The target is a glutathione transferase from the plant family Asteraceae: MPNDAYEKAQARFWVKFIAEKCHRAIFKVISSHGEEQAVAEAHEQLQFLENELNVRGNKFFGGDNIGLVDICAGYTVFWAGAAEEAIGTEVVVTKDKFPKIREWCDNCINCQVVKDGLPPRESLVAYYKGWFGKP

The starting binder is a nanobody: QVQLVESGGGLVQPGGSLRLSCAASRSIFFYPELGWYRQAPGKERESVASHLYNVLPEYADSVKGRFTISRDNAKNTVYLQMNSLKPEDTAVYYCTTRPFFGGERSWGQGTQVTVSS

Computed backbone of the complex, before any changes:
């Protein structure tokens, strides 16, 4: 079906967007300890994703079943949350600005295929304190 | 940053098996992408297998069904099980990881695999 090729291209685009654009922007926030311009840039990238999730209206990116886009996003948000805790900020994926992304990522990390690959949160926070934390 | 050391290469006959190991100097639990690349003489380095976001193995078409990537987080080690080896699998095999949030990719020094009669 023509939509299969389109849907594959969409999934590939959004995986790349999350893994490169969102990841890079979040890295700038974490490494700068929440500098205002870095936060604004990260929010701009996350807003594209929030808008797309709202338009699709599904539990998962492609429908009722978890796929690669969902795994990529859930992983990214889980790691970002741990990194933010390590540096003492809460400015990247806030519930008030990105409620759809937050709900979506919670759904993803509760899937067994994702949950099995997640490190203990406290261990990840400690790891990030070693890299980005300041006393 | 992370240092990677490959081992387990060698000379093997066609149809044989080898298991490559990659020891990491830091916990591999925290790296979203771990993988294996190879470079045959006179050719460009190519991706062989990767483990994306700790959950999704991907393989080059030429090795699907024959190679399996796995990891042991407790030992900070990544493995590549290579079965039904062919002469065209002859190459230096490199372990690689990409750090968090778009940092630089790290590479090991490589281990030689030679598949020959």

Residues are numbered sequentially along each chain, not by an antibody scheme. The site is mostly helical. The binder's CDR1 loop meets the target around P119 and L124, CDR2 lies against L68, I71, C72 and Y75, and CDR3 reaches an aromatic patch including H23, F27, W79 and Y128. The structures and binding outcomes here are all predictions, with no experiment behind them.

Each step makes substitutions in the template, the best binder so far, which is kept unless a variant beats it.

The first step is R98S in CDR3, where the arginine grazes target A19. In terms of predicted binding, R98S leaves the binder on par with the template. Serine makes no lasting contact, and there was probably little to lose in this pose.

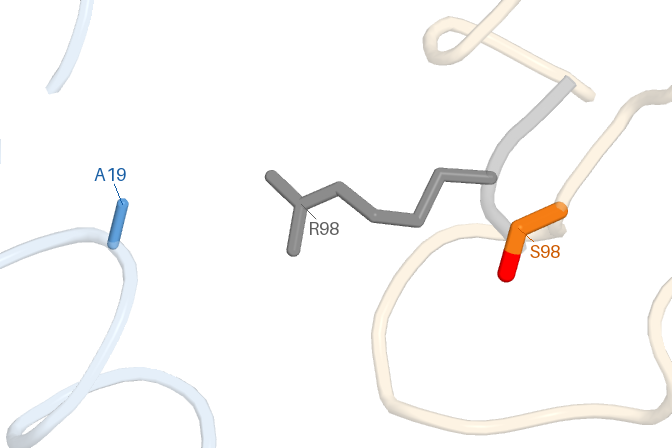
R98S near target A19, with the old side chain gray, the new one orange and the target's residues blue. The close-ups each come from a single predicted structure, whose polar contacts are dashed; the text follows the consensus of the predictions, so the two can differ.

F29G removes a CDR1 ring that rests on target P119 and P120. If it goes ahead, the template is expected to be matched as a binder. Glycine only brushes target W79 and P119, so the ring seems to contribute little.

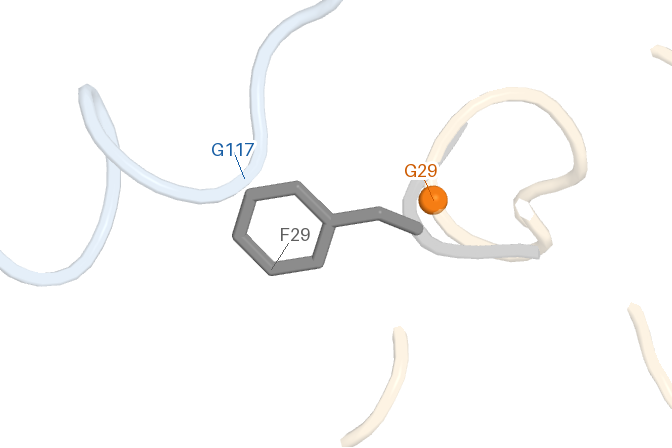
F29G near target G117, with the old binder laid onto the new pose.

F101K replaces a CDR3 ring surrounded by target H23, I26, F27, W79, A80 and Y128. Predicted binding after F101K: reduced. The variant cannot be placed reliably on the target. A likely cause is the cost of burying a charge in a largely nonpolar pocket.

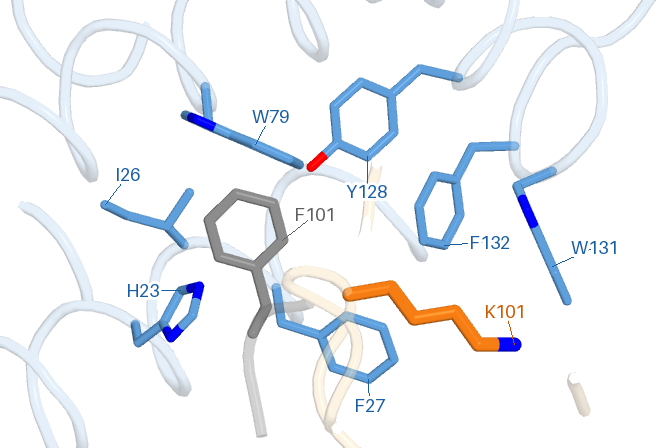
F101K laid onto the earlier design's pose, among target H23, F27, W79 and Y128.

The next step combines P32H, L56I and F101Y. P32 has no regular partner, L56 touches target L68 and I71, and F101 fills its pocket. Owing to these substitutions, the modelled complex weakens. Its geometry is too uncertain to read contacts from, and no single change can be blamed.

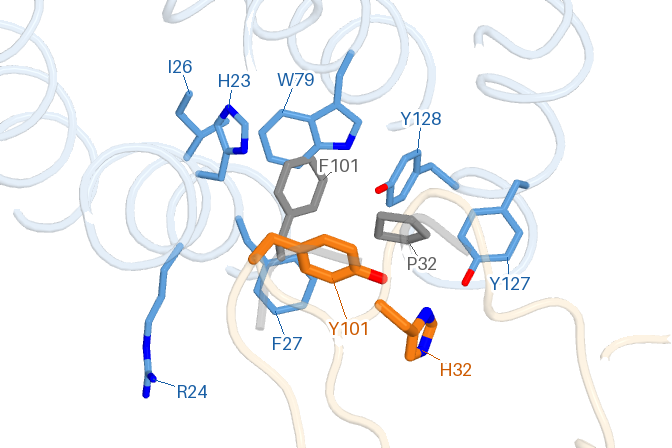
F101Y and P32H with target H23, F27, W79 and Y128.

F101N puts a small polar amide in place of the same pocket-filling ring. When it enters the template, predicted binding is essentially unchanged. Asparagine lies against target W131 instead, and binder F100 loses target W79. Meanwhile binder P32 and Y53 gain target H23 and A19, and binder E58 forms a salt bridge with target R12. These gains may offset the vacated pocket.

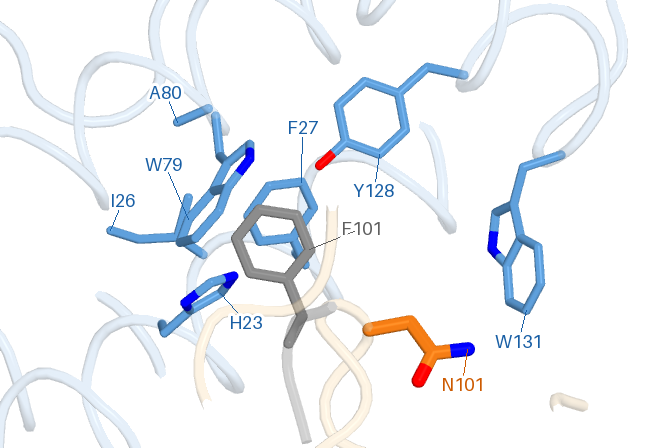
F101N with target H23, F27, W79 and W131.

L56V shortens the CDR2 leucine that touches target L68 and I71. Modelling suggests that the binder retains its affinity. Valine has no persistent partner, which implies that these leucine contacts matter little.

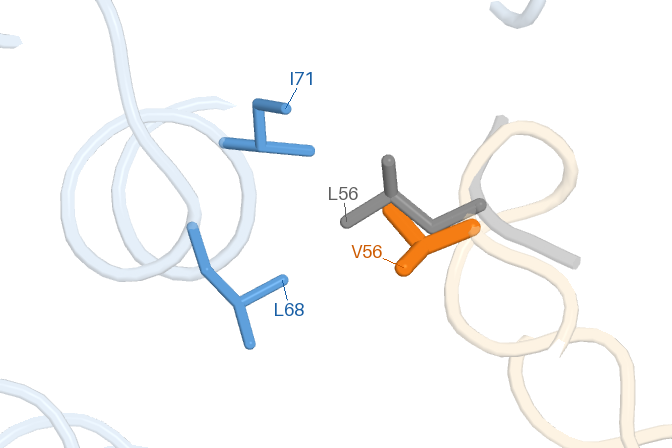
L56V beside target L68 and I71.

Y53F, G102I and G103P come together. Y53 lies against target C72 and Y75, G102 skims target H23, and G103 has no stable contact. In terms of predicted binding, the trio makes the binder superior, and this variant becomes the template. F53 keeps both partners, I102 meets target W131 and F132, and P103 meets target F27. Binder F100 also gains a backbone hydrogen bond to target Y128. Replacing glycines plausibly stiffens CDR3 while covering aromatic surface, though the credit cannot be divided among the three.

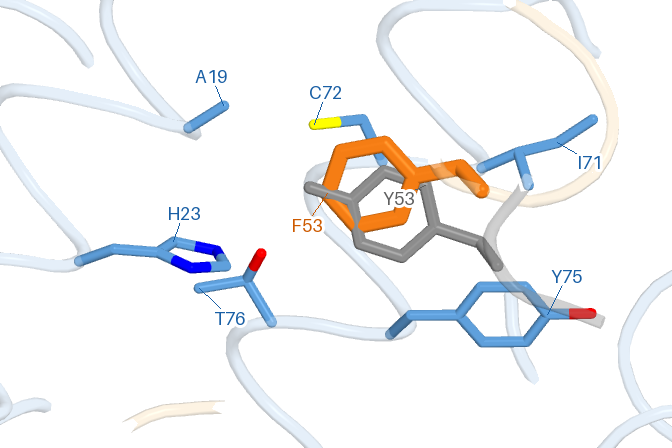
Y53F with target A19, H23, C72 and Y75.

L56Y enlarges a side chain that now touches only target L68. If it goes ahead, the variant is expected to equal the template. Tyrosine keeps L68 and adds target R12, while binder F101 picks up target I30. As with valine, size here appears to make little difference.

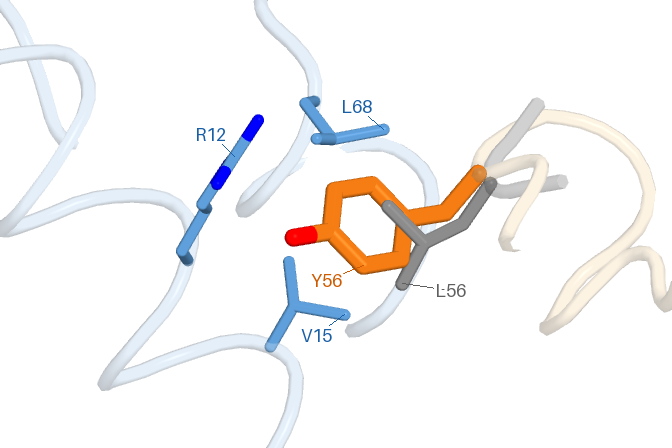
L56Y with target R12, V15 and L68.

F101I changes the pocket ring, whose partners now include target T76. Predicted binding after F101I: unchanged. Isoleucine holds target H23, I26 and F27 but gives up T76, W79, A80 and Y128. Together with asparagine, this suggests that the pocket can do without an aromatic occupant.

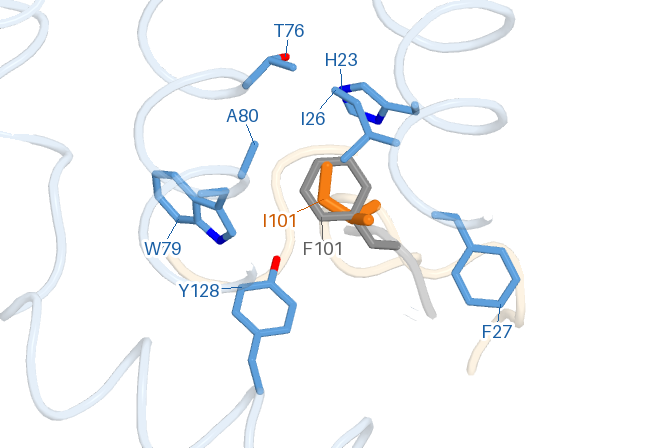
F101I among target H23, I26, F27 and W79.

F30Y adds a hydroxyl to a CDR1 ring lying on target P119, S123 and L124. With this substitution, the modelled complex stays about as strong as before. Tyrosine retains P119 and L124 but loses S123, and its hydroxyl finds no evident hydrogen bond to exploit.

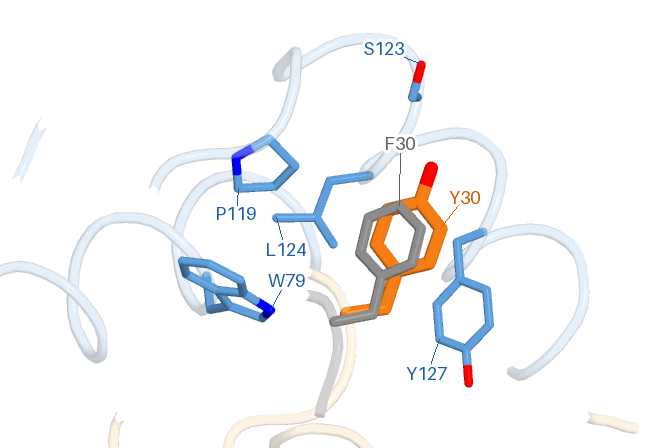
F30Y with target P119, S123 and L124.

F29L exchanges the ring now touching target G117 and P119 for a branched aliphatic chain. When it is introduced, predicted binding improves, and L29 joins the template. The partners stay the same, so contacts alone do not explain the gain. Leucine may fit this target loop more comfortably than the ring, while offering surface that glycine lacked.

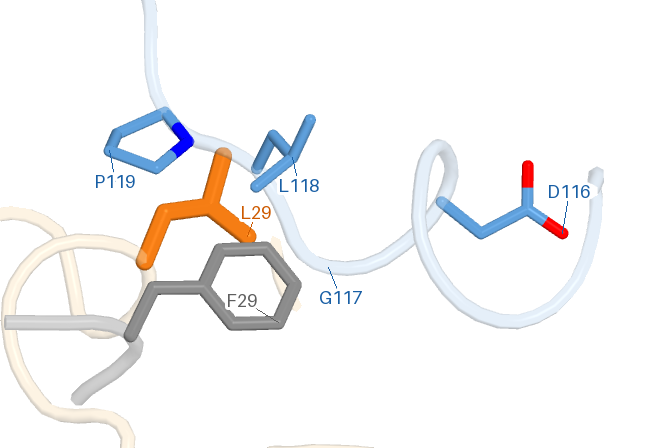
F29L beside target residues D116 to P119.

P32K replaces a CDR1 proline that has come to rest on target W79. Modelling suggests that the binder gains a great deal of affinity, and K32 is carried forward. Lysine lies along target H23 and hydrogen-bonds to the backbone of target A19. Elsewhere, binder F30 gains target Y127, and binder R98 forms a salt bridge with target E20. Unlike the lysine tried at 101, this one has a clear polar partner, and it probably helps settle the neighbouring loops.

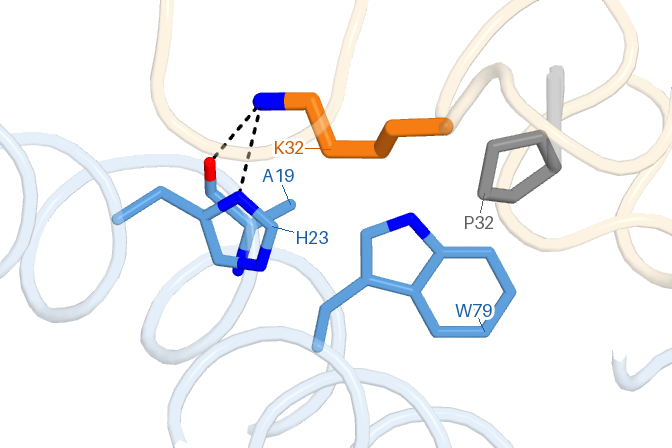
P32K with target A19, H23 and W79.

R26Q, Y31K and F100W form the next step. Binder R26 leans on target Y127, which Y31 only grazes. F100 contacts target H23, Y75 and W79 and makes its backbone bond to Y128. In terms of predicted binding, these substitutions make the binder far inferior to the template. Q26 disengages, K31 remains marginal, and W100 keeps the nonpolar contacts without the hydrogen bond. Binder L29 also loses target G117, and binder F30 loses target S123 and Y127. The lost bond and a loosened CDR1 could both contribute.

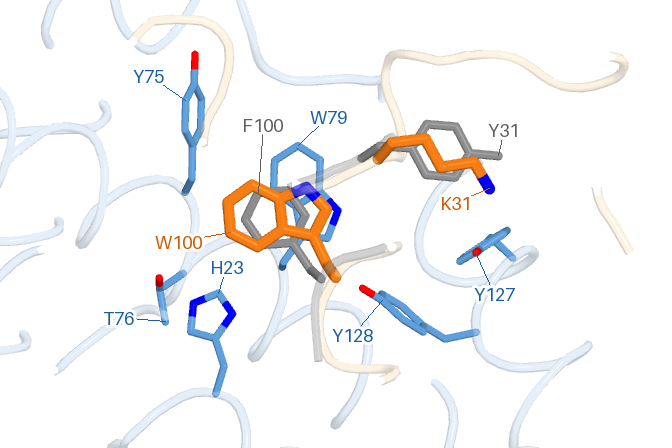
F100W and Y31K with target H23, Y75, W79 and Y127.

P99I, F100V and P103F reshape CDR3. The prolines touch target Y127 and F27 respectively, and F100 sits against target H23, Y75 and W79. If these go ahead, the template is predicted to be much the better binder. I99 keeps Y127, and F103 adds target H23 and R24. V100 retains W79 and the backbone bond but loses H23 and Y75, while binder I102 loses target Y128. A smaller residue at 100 and a loop freed of two prolines may both be costly.

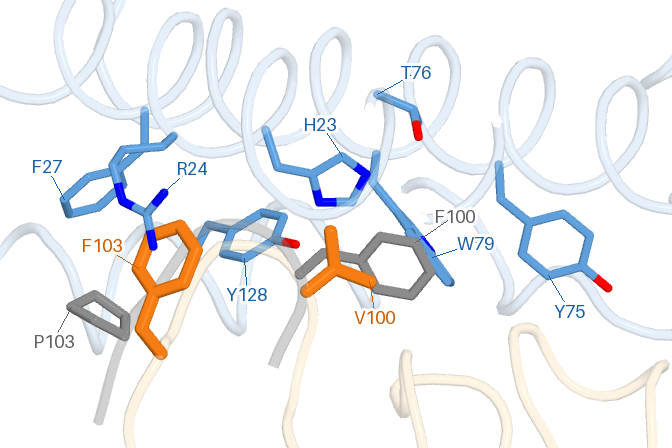
F100V and P103F with target H23, F27, Y75 and W79.

K32P, E33Y and F101L are tried together. K32 engages target A19 and H23, E33 has no settled partner, and F101 fills its pocket with a backbone hydrogen bond to target H23. Predicted binding after all three: reduced. P32 returns to target W79, Y33 hydrogen-bonds to H23, and L101 keeps only target I26, F27 and Y128. Binder E104 gains target W131, but the R98 salt bridge disappears, as do binder F53's contact with target A19 and F100's with target Y75. Given the P32K result, losing lysine is a likely contributor.

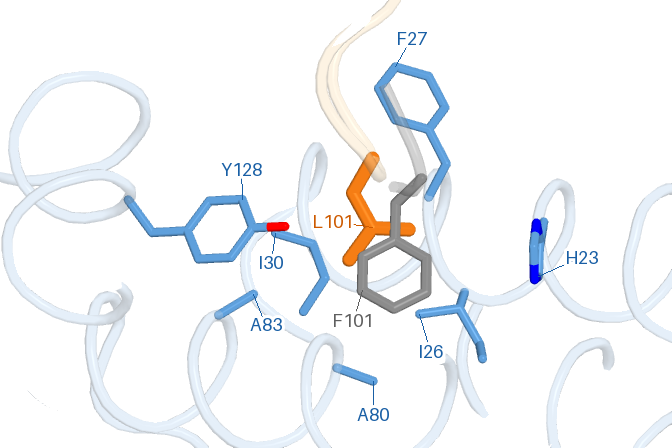
F101L among target H23, I26, F27 and Y128.

E104I replaces a CDR3 glutamate at the fringe of target W131. With this substitution, the modelled complex holds about as well as before. Isoleucine settles against W131, but binder P99 loses target Y127, so the changes may cancel.

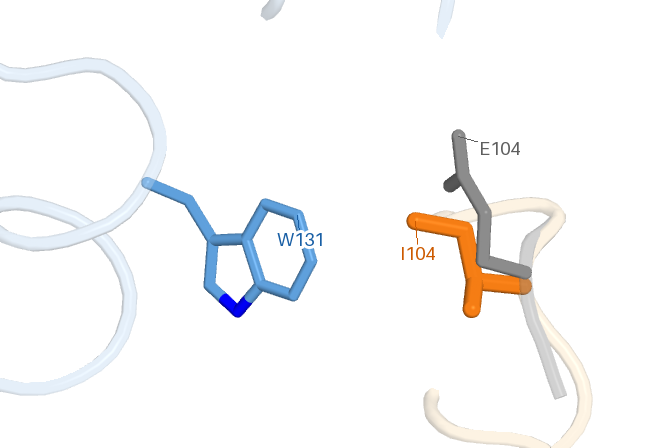
E104I beside target W131.

The best design overall carries F29L, P32K, Y53F, G102I and G103P. It is predicted to bind far better than the start, with moderate confidence in the modelled interface.

Its sequence is: QVQLVESGGGLVQPGGSLRLSCAASRSILFYKELGWYRQAPGKERESVASHLFNVLPEYADSVKGRFTISRDNAKNTVYLQMNSLKPEDTAVYYCTTRPFFIPERSWGQGTQVTVSS

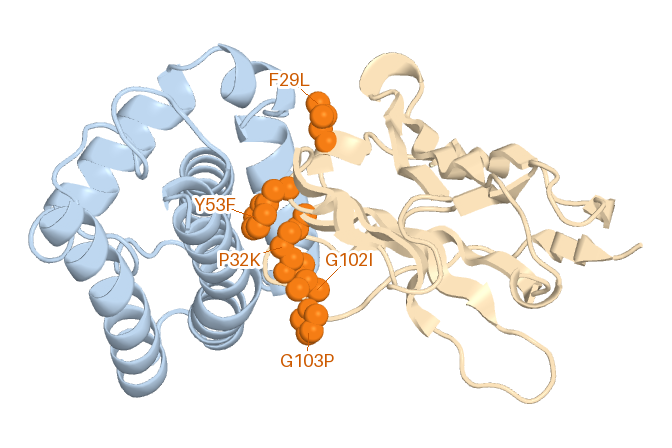
The final complex, with the target pale blue, the binder pale orange and side chains that differ from the start as orange spheres.

The predictions favor a nonpolar core supported by well-placed polar contacts. The clearest single gains are lysine at binder position 32, reaching the backbone of target A19, and leucine at 29, against target G117 and P119. Binder R98, dispensable at first, ends up paired with target E20. F53, I102 and P103 are favored as a set, covering target Y75, W131 and F132, and F27 respectively. F100 is worth keeping against target H23, Y75 and W79, although its replacements were never tested alone.

Position 101 tolerates phenylalanine, isoleucine or asparagine, but the predictions argue against lysine there. Position 30 accepts either phenylalanine or tyrosine, and the single substitutions at 56 and 104 bring no gain. Avoid combinations that pull CDR1 away from target G117 and Y127, or that remove the CDR3 prolines while shrinking F100.